Engineer: The target is the effector subunit of alkene monooxygenase from Xanthobacter autotrophicus: MSNATVDDMDENLVGPVIRAGDLADAVIDAVIADNPGKEVHVIERGDYVRIHTDRDCRLTRASIEQALGRSFVLAAIEAEMSSFKGRMSSSDSEMRWYYKS

The starting nanobody, numbered sequentially along its chain, is: QVQLVESGGGLVQPGGSLRLSCAASGFTFSESDMNWVRQPPGKGLEWVSGIDANGLGPTYADSVEGRFTIIRDNDKKMVYLQMTSLKTEDTAVYYCAREDNDDDDDITNEVAVEGQGTQVTVSS

Here is the predicted structure of the unmutated complex.
């Protein structure tokens, strides 16, 4: 049963909102690789894709470079990231979205 | 049309202080949680601080707690970040961001960076 607006299943979900396209597809693949054992929720709304996991969503440079087949600077994601759910931290090697208390 | 205009950045020495301002318009400011998010040079965004719509419950990233204070003024539609004991690691472009509480389409608590930011450079 899909879209009960009152029963919002995404209360604990965290992660980026990325413009649809090749980068978003690569981010989906990277998030799947970087969050083993977790369901990756992919929700398309308009021109943007929400790529979320429960409470802690990790995205590594290694995984996105693997998905793209080329070198990539993680900071470049923000040019295509309109928003995010949760709180966020970044380093040269990974981005994380984590649940706010 | 939502507008967030950050200001107050500048060049400061380590140990110094700055107060950032964010002027908001185009949305119901008093109903939105507000956040500061920063982007260090060549790196991605990181959350710095947040404050709920009522001005209660300020929260901070571990790296800035005890040094930064978030303040909001709902009458003026302003958010501030009072920064003290600045470190070179605080060098970044700082953005204020609203947290969307509208759940019409199943989207809640998303933080959006919508302004141009204000540059803070901490250097000796």

Analyst: The structures and binding outcomes here are all predictions, with no measured affinities behind them.

Engineer: What does I107G do to the binder?

Analyst: I107 rests against target R45 and R50, and removing its side chain brings a large predicted loss. No reliable binding pose emerges. In this arrangement the isoleucine probably helps seat the loop against those arginines.

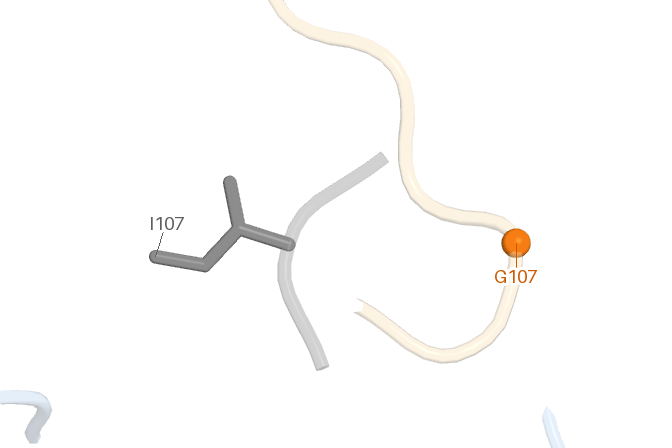
Binder I107G, with the old binder overlaid on the new pose, the old residue gray, the new orange, and target residues blue wherever a close-up includes them. These views use one predicted model apiece and draw its polar contacts as dashes; the text counts only contacts that most of the models share.

Engineer: What about E99W, I107Y and N109Y together?

Analyst: Binder E99 forms a salt bridge with target K100, I107 lies against R45 and R50, and N109 grazes F84, K85 and G86. The predicted loss is large, with no dependable pose. The missing charge pair or the aromatic bulk could be responsible.

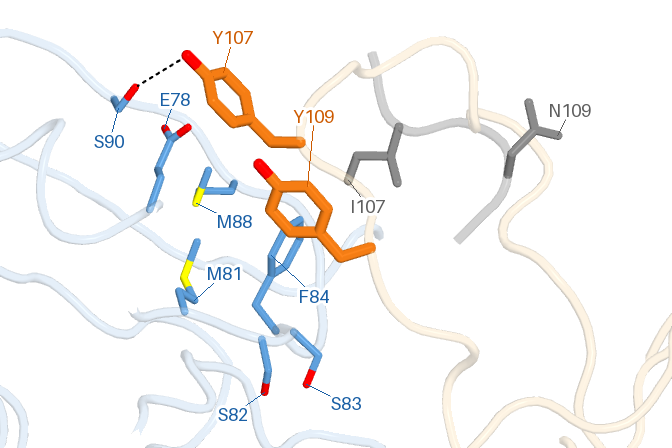
I107Y and N109Y near target E78, M81 to F84, M88 and S90, with the old binder overlaid on the new pose.

Engineer: And D103E, D106F and I107G?

Analyst: Binder D103 has no lasting contact, while D106 pairs with target R45 beside the I107 contacts. This round also gives a large predicted loss and an uncertain pose. I107G does that alone, so it says little about the other mutations.

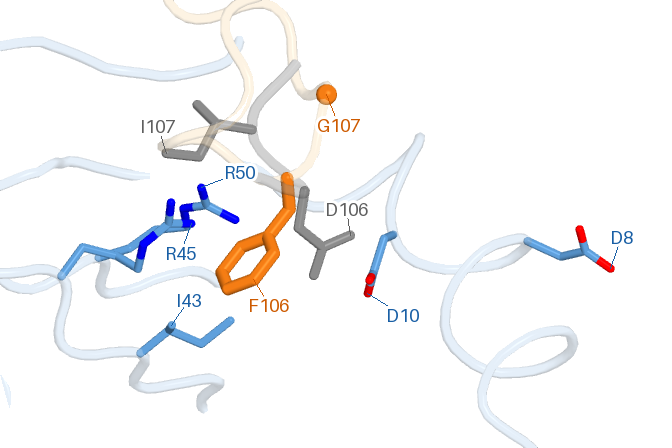
D106F and I107G with target D8, D10, I43, R45 and R50.

Engineer: How does A112H fare?

Analyst: Binder A112 only brushes target S82 and S83. Histidine gives a predicted gain, making this the best design so far. It settles against S83, probably filling space that alanine's methyl group leaves empty.

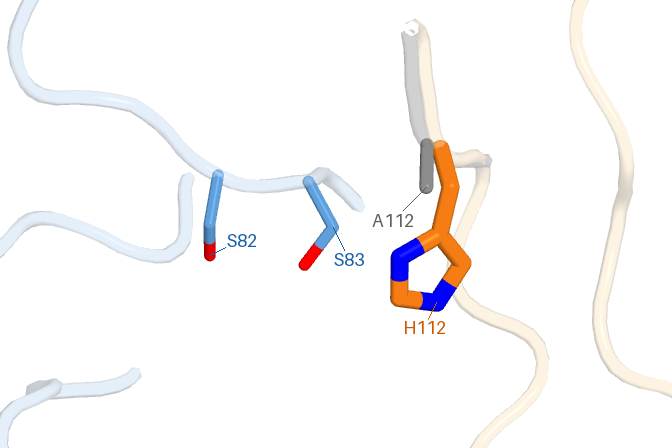
A112H with target S82 and S83.

Engineer: Keeping H112, what happens with N109Y and E110I?

Analyst: Binder N109 skims target F84 to G86, while E110 makes a salt bridge to R50 and a hydrogen bond to S83. The result is a large predicted loss. No clear pose forms, perhaps because those polar links disappear and the new side chains cannot settle in this setting.

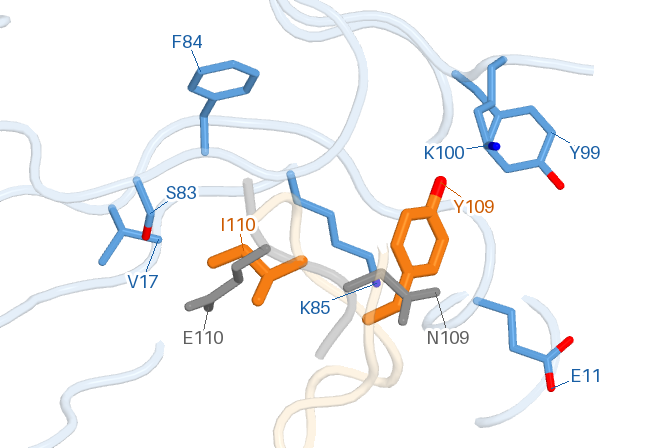
N109Y and E110I with target residues including V17, S83, F84 and K85.

Engineer: And N109Y alone?

Analyst: That replaces the lightly touching asparagine and keeps binder E110. It too comes out as a large predicted loss, without a trustworthy pose. The loop, as it sits here, may lack room for tyrosine.

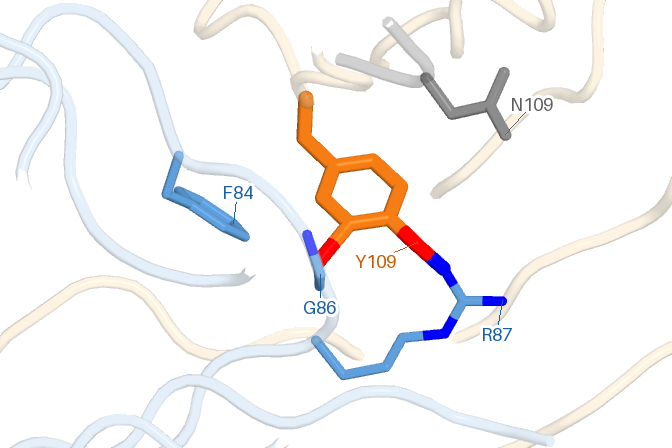
N109Y near target F84, G86 and R87, with the old binder overlaid on the new pose.

Engineer: What about D105W with E110W?

Analyst: Binder D105 hardly reaches target R45, whereas E110 holds R50 and S83. A large predicted loss follows, and the pose is unresolved. Trading acids for bulky rings near arginines is a plausible cause, though the two effects cannot be separated.

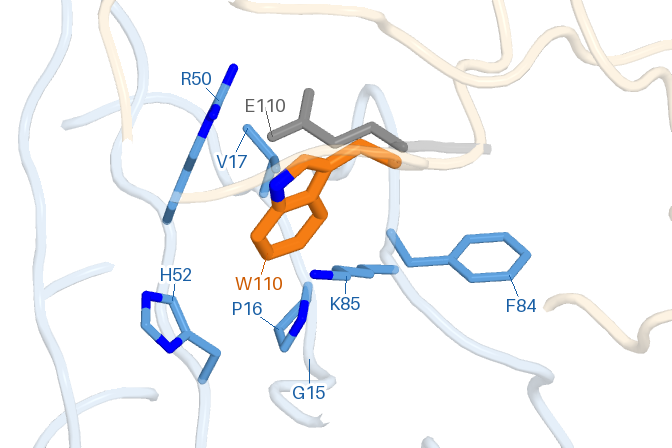
E110W with target residues including V17, R50, H52, F84 and K85.

Engineer: What does D106H do?

Analyst: In the best design so far, binder D106 no longer pairs with target R45 and just grazes D10. Histidine produces a slight predicted loss. It brushes target V6, D7 and D10, while binder D102 and D104 gain salt bridges to R45 and W47 gains packing against M88. These contacts don't explain the dip.

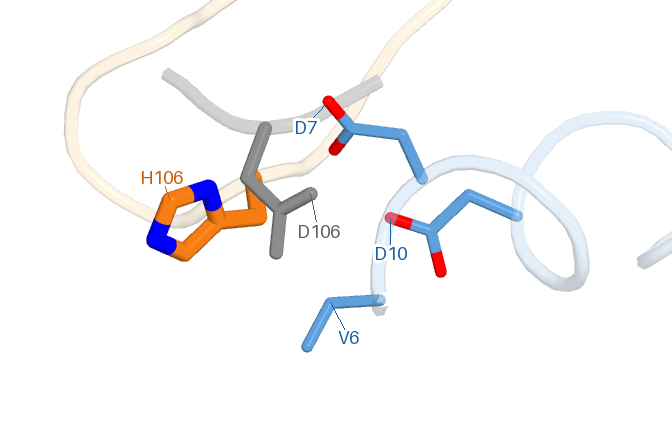
D106H with target V6, D7 and D10.

Engineer: And D106F instead?

Analyst: Starting from the same faint contact with target D10, predicted binding is essentially unchanged, so the aspartate stays. The ring leans on target V6, binder I107 meets R45, and T108 hydrogen-bonds to K85 and the D10 backbone. Position 106 seems fairly tolerant, and extra contacts need not add up to a gain.

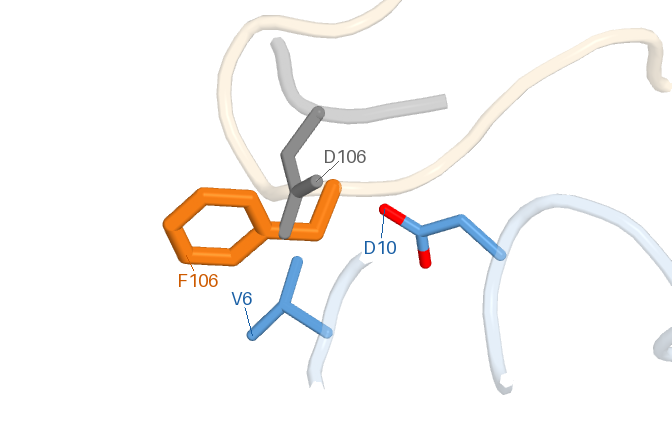
D106F with target V6 and D10.

Engineer: What about N109Y, E110I and H112L together?

Analyst: Binder N109 lightly touches target F84 to G86, E110 bonds to R50 and S83, and H112 rests on S83. This is a predicted gain, and all three mutations carry forward.

The pose shifts. Binder Y109 nestles among target V17, R50, H52, F84 and K85, hydrogen-bonding to R50. I110 takes over from its neighbour V111 the packing and backbone hydrogen bond with target F84. L112 lies along target M81 to F84 and pairs backbones with S82. Binder D105 also gains a salt bridge to R50, while I107 meets K85 and W47 meets M88.

Only H112L separates this from the earlier N109Y and E110I round, so leucine makes the difference in that combination. It may anchor a new alignment along the target strand that accommodates the other two.

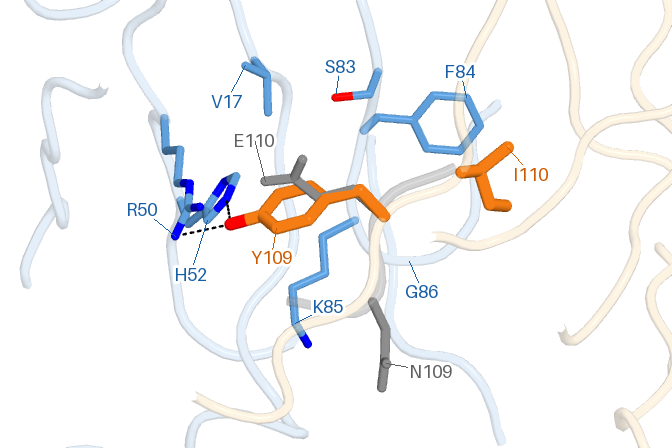
N109Y and E110I with target V17, R50, H52 and S83 to G86.

Engineer: From there, what do I107G and T108N do?

Analyst: Binder I107 now sits against target D10 and K85, and T108 grazes K85. The pair yields a predicted gain and becomes the best design so far. Both new residues merely brush K85, and binder D105 loses a salt bridge to R45, so the contacts offer no explanation. Glycine, costly in the starting design, may be acceptable now that positions 109 to 112 hold the loop differently.

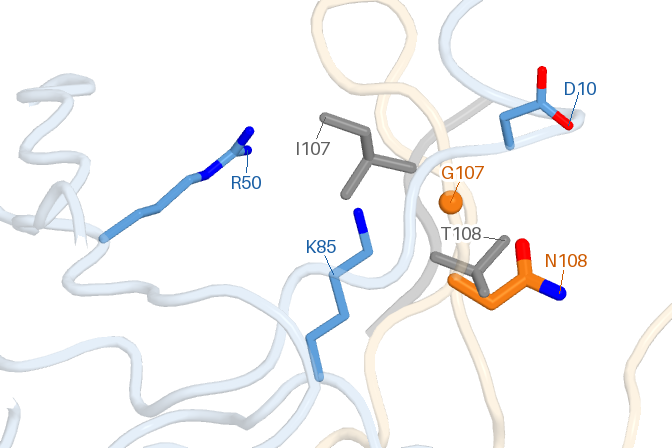
I107G and T108N with target D10, R50 and K85.

Engineer: How about Y109Q with L112V?

Analyst: Binder Y109 covers target V17, R50, H52, F84 and K85, and L112 spans M81 to F84. Changing them gives a predicted loss. Q109 hydrogen-bonds to S83 but gives up V17, R50 and H52, while V112 keeps the S82 backbone bond but misses M81. Binder D105 also approaches the like-charged target D7 and D10, although D104 gains a salt bridge to R50. Reduced packing at either position is a likely cause.

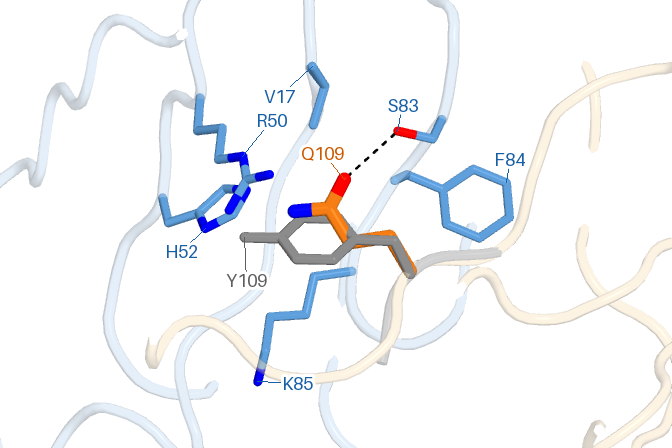
Y109Q with target V17, R50, H52 and S83 to K85.

Engineer: And E31D, G107S and V111T?

Analyst: Binder E31 has no stable contact, G107 skims target K85, and V111 scarcely meets S82 and S83. The prediction stays about level, so none is kept. S107 rests on K85, while D31 and T111 behave like their predecessors, probably too peripheral to matter. Added links from binder E99, D102 and Y109 to target R87, R45 and R50 bring no net benefit.

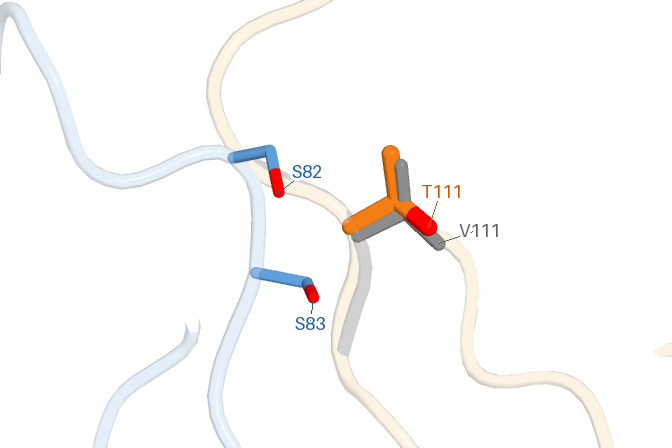
V111T with target S82 and S83.

Engineer: What does I110M do?

Analyst: Binder I110 presses against target F84 and pairs with its backbone. Methionine causes a large predicted loss, even though both contacts survive. Binder K43 and D102 gain salt bridges to target D92 and R45, while D105 nears the like-charged D10. That hardly accounts for the size of the drop. Isoleucine, branched close to the backbone, may better support the extended shape needed for strand pairing.

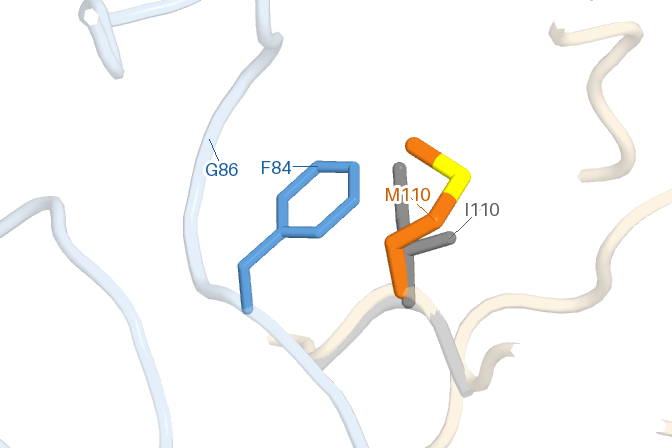
I110M with target F84 and G86.

Engineer: And D102E with I110F?

Analyst: Binder D102 has only a glancing contact with target R50, and I110 holds F84. Here the predicted loss is large, with no reliable pose. Phenylalanine is bulkier and lacks isoleucine's branching, which fits the methionine result, but D102E may contribute.

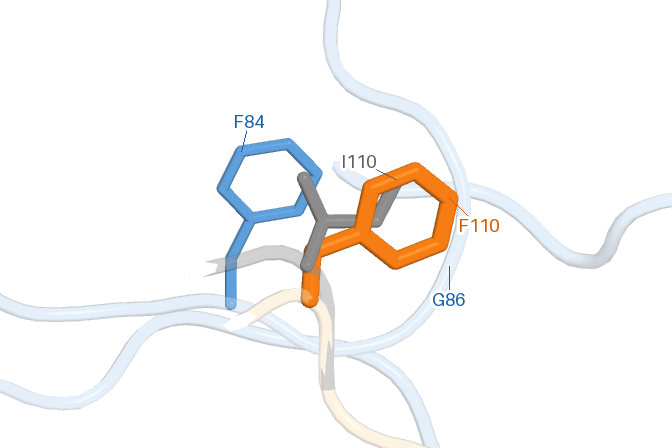
I110F with target F84 and G86.

Engineer: Which design comes out best overall?

Analyst: The one carrying I107G, T108N, N109Y, E110I and A112L, a large predicted gain over the start with a confidently modelled interface: QVQLVESGGGLVQPGGSLRLSCAASGFTFSESDMNWVRQPPGKGLEWVSGIDANGLGPTYADSVEGRFTIIRDNDKKMVYLQMTSLKTEDTAVYYCAREDNDDDDDGNYIVLVEGQGTQVTVSS

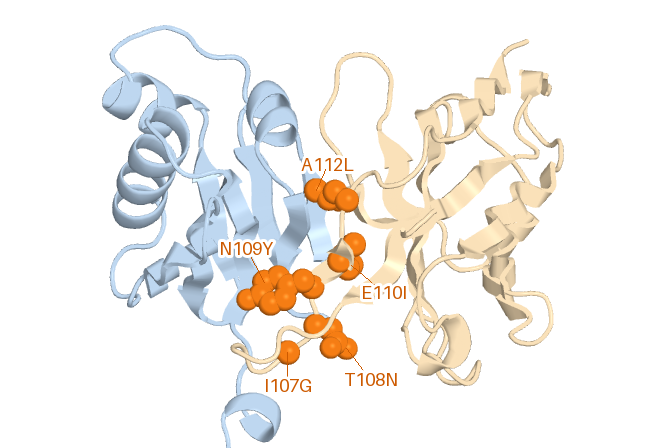
The final complex, with the target pale blue, the binder pale orange and side chains that differ from the start as orange spheres.

Engineer: What does this target want from a binder?

Analyst: The predictions favor a loop that pairs backbones with target S82 and F84 and packs around that strand. That means tyrosine at binder 109 reaching V17, R50 and H52, isoleucine at 110 on F84, and leucine at 112 reaching M81, taken as a set.

In the binder's framework, polar Q39 hydrogen-bonds to target E78, while hydrophobic L45 and W47 cover E78, R87 and M88, though no round varies them. Acidic binder D104 and D105 complement target R45 and R50. Positions 106 and 111 appear more forgiving, and 107 can be small once the set is in place.

The predictions argue against adding Y109 without its partners, stripping I107 from the starting loop, shrinking 109 and 112 together, or replacing I110 with methionine or, less certainly, an aromatic ring.